# Design review: an antibody Fv against a MoaD/ThiS family protein

The target is a MoaD/ThiS family protein from Bacillota.

Target sequence: MKVKFFALLREITGLKETDAFQGATVRELLESLCAKYGRRLEEWVFAPREAQGPRSLSGNVIILVNGRAIEHLAGLETPLKKTDEVAIFPKLAGG

Starting Fv, numbered sequentially along each chain: VH: EVQLLESGGGLVQPGGSLRLSCAASGFTLSYYLMMWVRQAPGKGLEWVSSITPSGSVIFYADTVKGRFTISRDNSKNTLYLQMNSLRAEDTAVYYCARESDSSPESFGYWGQGTLVTVSS VL: QSALTQPASVSGSPGQSITISCTGTSSDIGGYVDISWYQQHPGKAPKLMIYDDSKRPSGVSNRFSGSKSGNTASLTISGLQAEDEADYYCSSSESIGTPVFGTGTKVTVL

This is the structural model for those sequences.
Amino acid sequence: MKVKFFALLREITGLKETDAFQGATVRELLESLCAKYGRRLEEWVFAPREAQGPRSLSGNVIILVNGRAIEHLAGLETPLKKTDEVAIFPKLAGG
Amino acid sequence: EVQLLESGGGLVQPGGSLRLSCAASGFTLSYYLMMWVRQAPGKGLEWVSSITPSGSVIFYADTVKGRFTISRDNSKNTLYLQMNSLRAEDTAVYYCARESDSSPESFGYWGQGTLVTVSS
Amino acid sequence: QSALTQPASVSGSPGQSITISCTGTSSDIGGYVDISWYQQHPGKAPKLMIYDDSKRPSGVSNRFSGSKSGNTASLTISGLQAEDEADYYCSSSESIGTPVFGTGTKVTVL
């Protein structure tokens, strides 16, 4: 699948895009990306846990699958196909 | 409460195999980064292997790569370490550990360890 | 795996402050790398004392403090007590899932 990075995420990864990563869900894809790019990326994409449970998406990023925000899909559990395009943006005007 | 309980250690000859288990309670194992860490008698801590929450990424220390296999059974909430082709230098107490809730790069929960002795 | 270098031993008298150093390269201890500290009493599992360079988990005494400057992290134990006699390990977490542990320091209370 194709993964695109925007703004300061290009600085963290050193890439505008890559097809070197896979995952059956958005969560699996992000885990693979964080394994490569370390804490610098991890802090952008995953929120700290407030309670026991799976990590939540950070409030500091927007993730699109084929142009649709994952909040309107199944969130981090959104299924991915090899032909999908995943775009990752930082939020510039956080709340 | 979060608990980790290792088992499966013992005395084994060089070239032998053991399977370690880490039974988890008080949390869902597959939501957390889990690892194995070992400590030879009188020596320091040495990271051995890790598995990500989804299970999609697995890491091994160079000293065990090709001989050890980390795995888990989510239905039993149990982490495993299959150790093959054991050597005298694998003699150690083996701990399983879970990442902290607020800091994924620290390990706030540890079992009490299980002793593996590799001796001819 | 490179190890983080710690002094083999540090000693102090009850009530004193001691500092344990943990030294690596900039890639081991630099600005995006969090340092953790673990205490281990004989025959016991390690216990997390400091995470994210300077934060204490719930239940850890404020006598324990962590800091980081350049390529060196430090654990300071103030008001040294007999129960502080243990082994101490730093750990670096530049790569998620592949931590590096320090060589360890035995603390002796005189």

Every effect described here rests on how a predictive model rates the interface, so structures and outcomes alike are computed, not measured.

## Heavy-chain loops and light CDR-L1

The first mutant changes Y to W at heavy position 32, in CDR-H1, and predicted binding is far weaker than for the starting design, which serves as the template. The tyrosine lies against target R49 and hydrogen bonds to the backbone of target G53. Tryptophan is bulkier and lacks the hydroxyl, so it may be unable to do both jobs. The mutant cannot be placed reliably on the target, and the template keeps Y32.

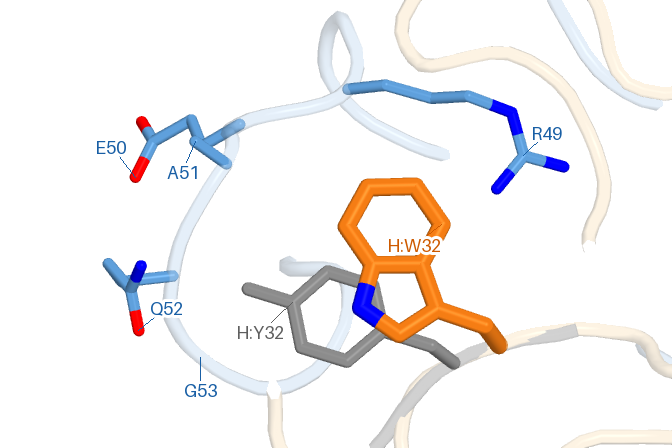
Y to W at heavy position 32, with the old side chain in gray, the new one in orange and target R49 through G53 in blue. Throughout, dashed lines are the polar contacts of just the one model drawn; the discussion ignores those that don't recur across predictions.

In CDR-H2, S to G at heavy position 54 is paired with V to P at heavy position 57. Predicted binding is much weaker, and neither is kept. In the template, heavy S54 touches target E28 and hydrogen bonds to target E31 through both side chain and backbone, while heavy V57 rests on target S32 and A35. The mutant has no dependable pose. Glycine removes a hydroxyl and proline restricts the backbone, so either could be responsible.

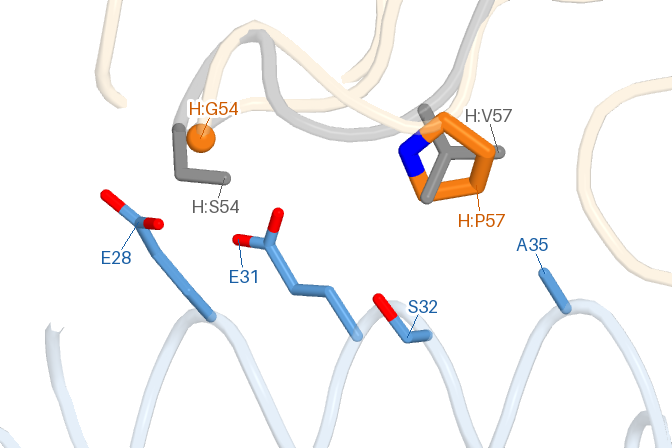
S to G at heavy position 54 and V to P at heavy position 57, overlaid on the template's pose beside target E28, E31, S32 and A35.

Two CDR-H3 substitutions, E to K at heavy position 99 and S to R at heavy position 102, together make predicted binding far weaker. Heavy E99 forms a salt bridge with target R49, whereas heavy S102 only grazes target P48 and R49. Replacing that acid and bringing two positive charges near an arginine plausibly causes repulsion, though the mutant's placement is too uncertain to show it. The template stands.

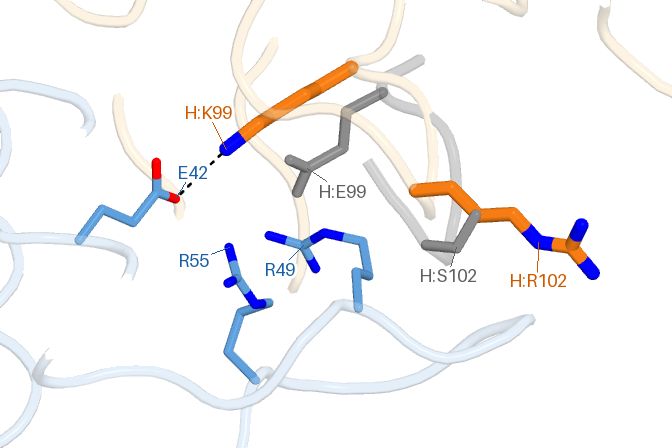
E to K at heavy position 99 and S to R at heavy position 102, with target E42, R49 and R55.

The next mutant combines D to N at heavy position 101, in CDR-H3, with D to Y at light position 34, in CDR-L1. Predicted binding is stronger. Light D34 forms a salt bridge with target R39 but also sits near the like charge of target E43. Tyrosine suits both neighbors, lying against the arginine and hydrogen bonding to the glutamate. Heavy N101 settles against target R49, which the aspartate only brushes, and heavy R98 gains a hydrogen bond to target Q52. Their separate contributions are unresolved, and both substitutions enter the template.

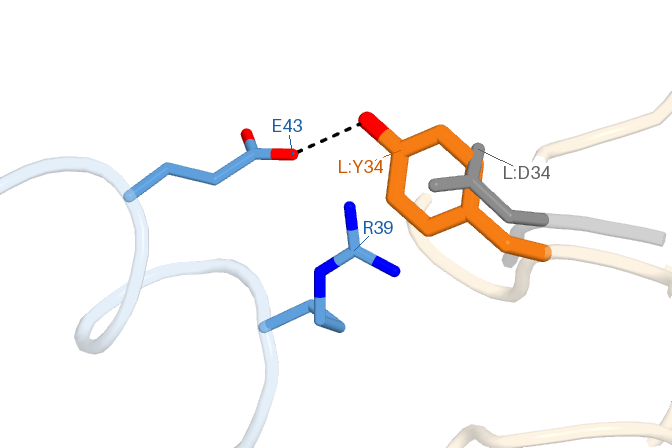
D to Y at light position 34, with target R39 and E43.

## CDR-H2 and the target helix around E31

With S to Y at heavy position 54, predicted binding becomes far weaker, and no trustworthy pose emerges. A large ring probably cannot fit where serine hydrogen bonds to target E31. Together with the earlier glycine mutant, this suggests a need for a side chain that is both small and polar. Serine stays.

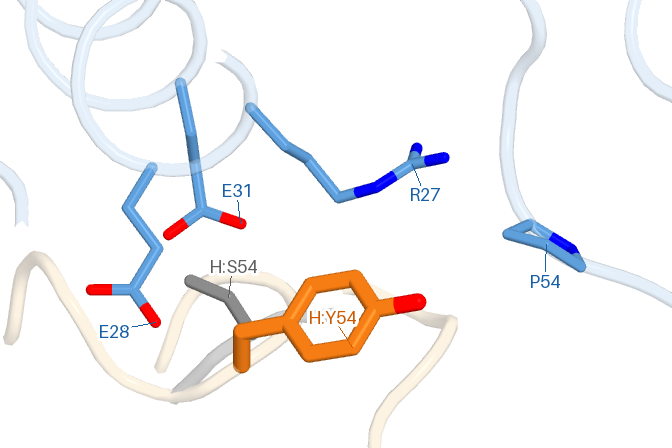
S to Y at heavy position 54, with target R27, E28, E31 and P54.

Changing T to F at heavy position 52 gives stronger predicted binding. Threonine's hydrogen bond to target E31 gives way to a ring lying across target E31 and A35. The neighbors adjust: heavy S56 moves its hydrogen bond from target E31 to E28, heavy V57 shifts from target S32 to E31, and heavy P53 eases away from E31. Covering the helix's nonpolar atoms appears to be worth more than the lost polar contact. F52 joins the template.

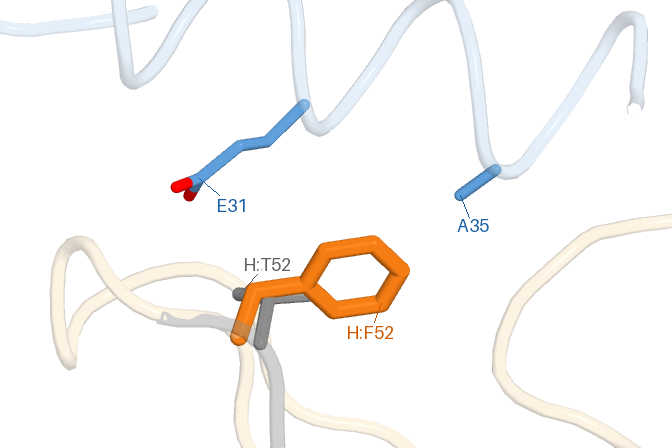
T to F at heavy position 52, with target E31 and A35.

For V to Y at heavy position 57, predicted binding is much weaker. Valine contacts target E31, while tyrosine contacts target S32 instead, and heavy S56 loses its packing against target E28. The ring may crowd a loop that already holds F52. However, heavy P53 returns to target E31 and hydrogen bonds form elsewhere to target R39 and E43, so the contacts do not explain a drop this large. Valine is retained.

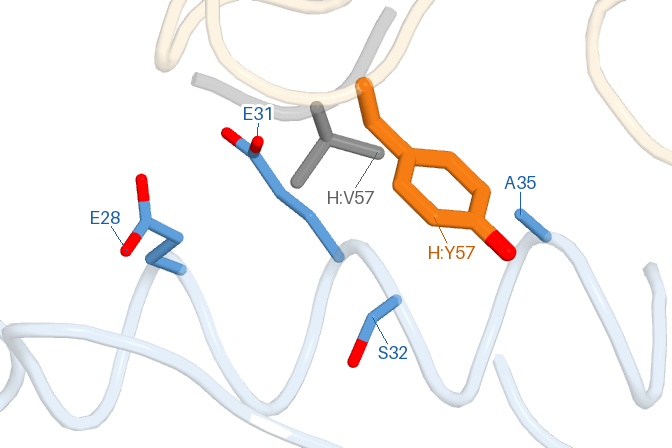
V to Y at heavy position 57, with target E28, E31, S32 and A35.

## CDR-H3 and the light chain around target R39

E to S at heavy position 105, in CDR-H3, makes predicted binding stronger. Glutamate lies against target R39 and forms a salt bridge with it, while serine offers a hydrogen bond. Around the shorter side chain, heavy S103 also bonds to R39, light I96 closes against it, and the bond from light Y34 to target E43 reappears. Extra room around the arginine may outweigh the losses, which include the bond from heavy S56 to target E28 and the packing of heavy N101 against target R49. S105 is carried forward.

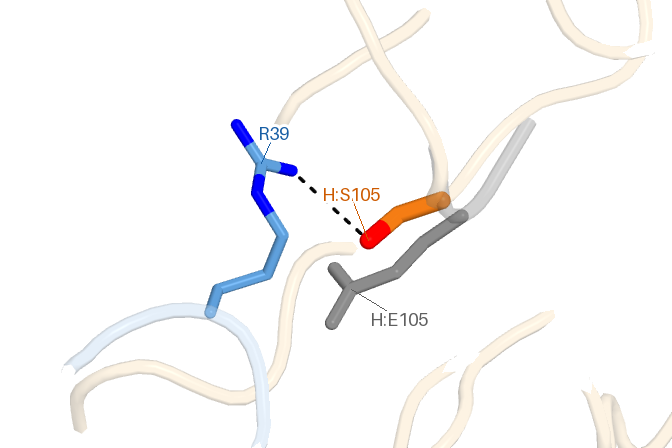
E to S at heavy position 105, with target R39.

Combining N to S at heavy position 101 with Y to D at light position 34 yields weaker predicted binding. Heavy position 101 is marginal to the interface with either residue. Light D34 recovers its salt bridge to target R39 but gives up the hydrogen bond to target E43. Bonds from heavy Y32, heavy S105 and light I96 to the target also disappear, although heavy S56 regains one. The template is unchanged.

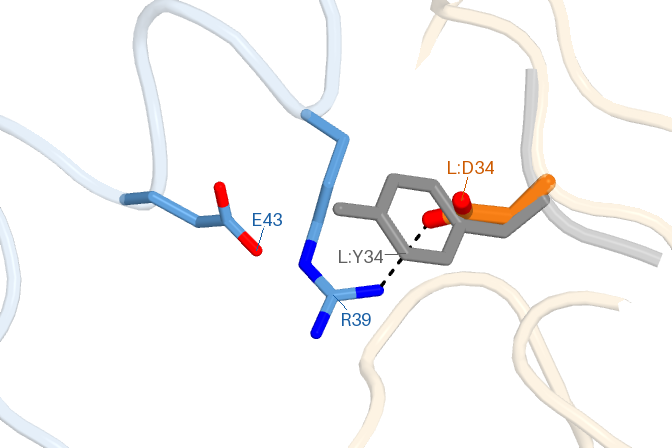
Y to D at light position 34, with target R39 and E43.

When N to S at heavy position 101 is instead paired with I to L at light position 96, in CDR-L3, predicted binding is about the same. Leucine reproduces isoleucine's contacts with target C34, G38, R39 and E42, along with its backbone hydrogen bond to target A35. Heavy S101 still only skims target R49. Its apparent tolerance here points to light D34 as the likelier cause of the previous decline. Neither substitution is adopted.

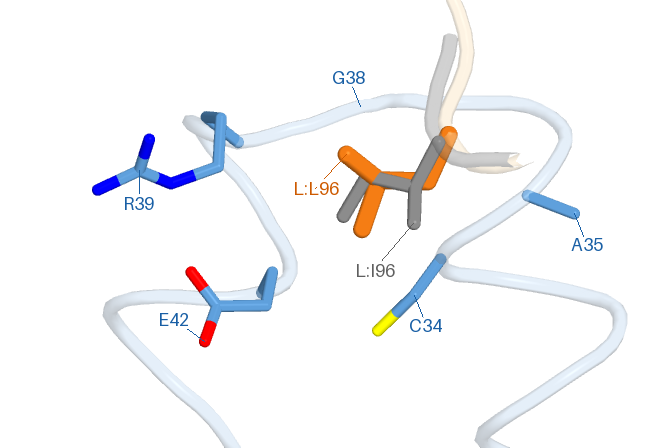
I to L at light position 96, with target C34, A35, G38, R39 and E42.

Next door, S to N at light position 95 leaves predicted binding essentially unchanged. Serine hydrogen bonds to the backbone of target A35, whereas asparagine simply rests against that residue, and heavy N101 regains its packing with target R49. The exchanges seem to balance, and the template keeps serine.

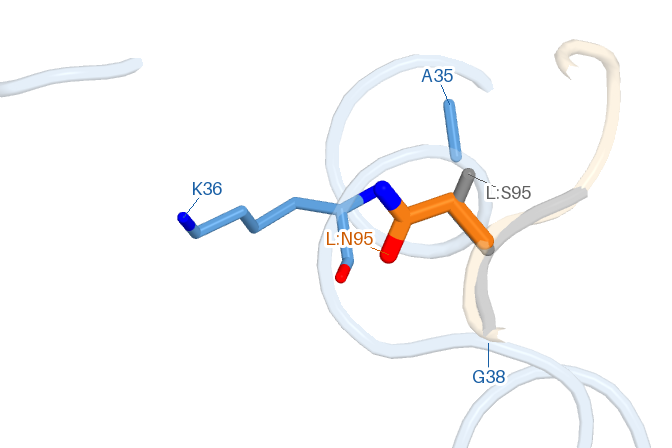
S to N at light position 95, with target A35, K36 and G38.

## The heavy chain along the target loop from R49 to R55

In CDR-H1, Y to R at heavy position 31 makes predicted binding far weaker. Tyrosine covers target G53 and P54 while its backbone hydrogen bonds to target R49. Arginine keeps none of this and lies against target Q52, and neighboring heavy Y32 loses its bond to G53. A flat ring probably suits the glycine and proline surface better than a flexible, charged chain. Despite new contacts elsewhere, the mutant is dropped.

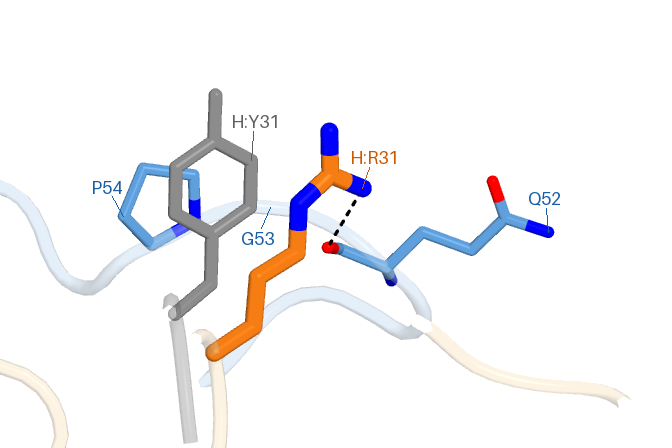
Y to R at heavy position 31, with target Q52, G53 and P54.

The mutant with P to D at heavy position 53, in CDR-H2, has weaker predicted binding. Proline hardly reaches target E31. Aspartate gains a salt bridge with target R49 but puts its charge close to E31. That repulsion, or the loss of proline's rigidity, may cost more than the bridge provides. Proline remains.

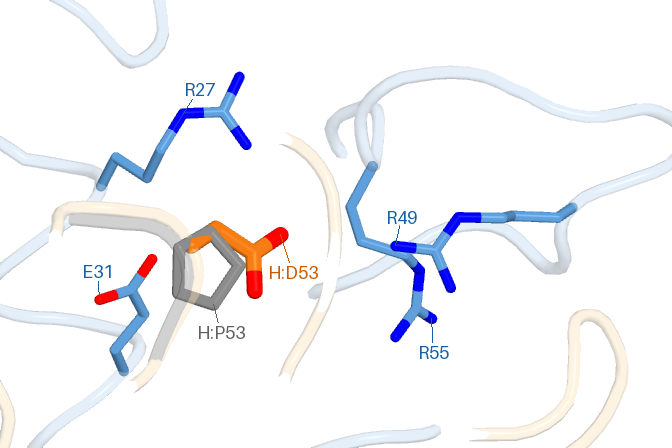
P to D at heavy position 53, with target R27, E31, R49 and R55.

After Y to F at heavy position 31, predicted binding holds about level. Phenylalanine preserves the contacts with target G53 and P54 and the backbone bond to target R49, suggesting that the ring matters more than the hydroxyl. The template retains tyrosine.

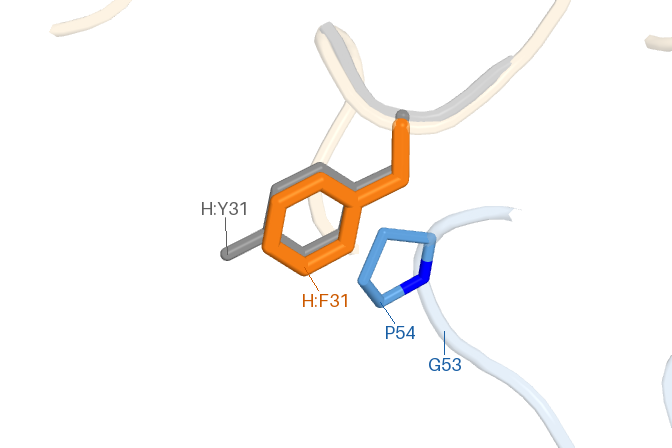
Y to F at heavy position 31, with target G53 and P54.

G to I at heavy position 26, in CDR-H1, makes no appreciable difference to predicted binding. Glycine's backbone hydrogen bonds to target Q52, while isoleucine makes no consistent contact, so this bond appears dispensable. As in the preceding mutant, light I96 also loses its backbone bond to target A35 without evident cost. Glycine stays.

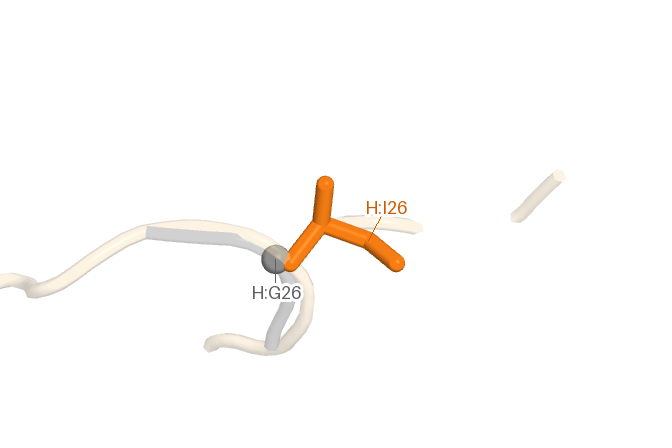
G to I at heavy position 26, with no target residue near enough to draw.

Y to W at heavy position 31 comes together with S to K at heavy position 103, in CDR-H3, and predicted binding is weaker. Tryptophan keeps tyrosine's contacts and adds target Q52. Lysine replaces a hydrogen bond to target R39 with a positive side chain pressed against that arginine. Light Y34 loses its bond to target E43, and light I96 its contact with R39. Lysine is the more plausible cause, but it is not tested alone. Neither substitution is kept.

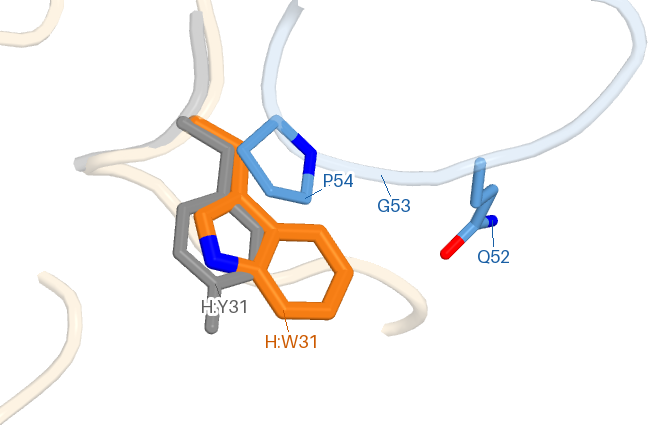
Y to W at heavy position 31, with target Q52, G53 and P54.

## The whole interface

The best design carries T to F at heavy position 52, D to N at heavy position 101, E to S at heavy position 105 and D to Y at light position 34. Its predicted binding is far stronger than that of the starting Fv, and its interface is modelled with confidence.

Final design: VH: EVQLLESGGGLVQPGGSLRLSCAASGFTLSYYLMMWVRQAPGKGLEWVSSIFPSGSVIFYADTVKGRFTISRDNSKNTLYLQMNSLRAEDTAVYYCARESNSSPSSFGYWGQGTLVTVSS VL: QSALTQPASVSGSPGQSITISCTGTSSDIGGYVYISWYQQHPGKAPKLMIYDDSKRPSGVSNRFSGSKSGNTASLTISGLQAEDEADYYCSSSESIGTPVFGTGTKVTVL

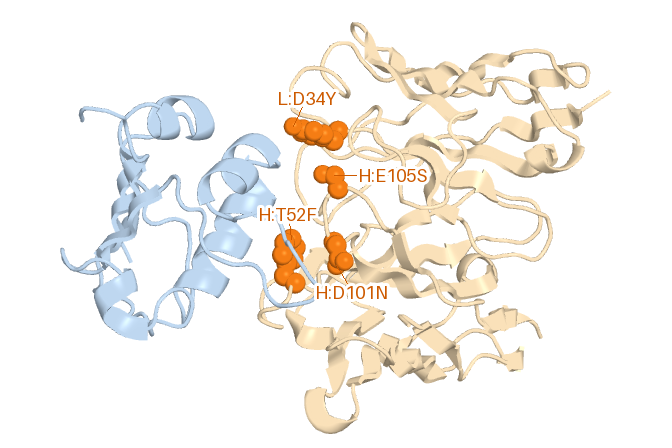
The whole final complex, with the target in pale blue, the binder in pale orange and side chains that differ from the start as orange spheres.

Along the target helix from E28 to A35, the predictions favor phenylalanine at heavy position 52 among compact neighbors: S54 to hydrogen bond with target E31, and V57 to pack against it. Heavy F59 also covers target A35. They disfavor tyrosine at heavy 54 or 57 and an acid at heavy 53.

Around target R39 and E43, they favor neutral hydrogen bonding partners, namely serines at heavy 103 and 105 and tyrosine at light 34, with light D52 supplying a salt bridge to R39. Isoleucine or leucine serves at light 96. Further acids here bring no predicted advantage even when they form salt bridges, and a positive charge beside R39 is probably best avoided.

At the target loop from R49 to P54, the predictions favor tyrosine or phenylalanine at heavy 31, tyrosine at heavy 32 and glutamate at heavy 99 to pair with R49. They argue against arginine at heavy 31, tryptophan at heavy 32 and a pair of basic residues at heavy 99 and 102.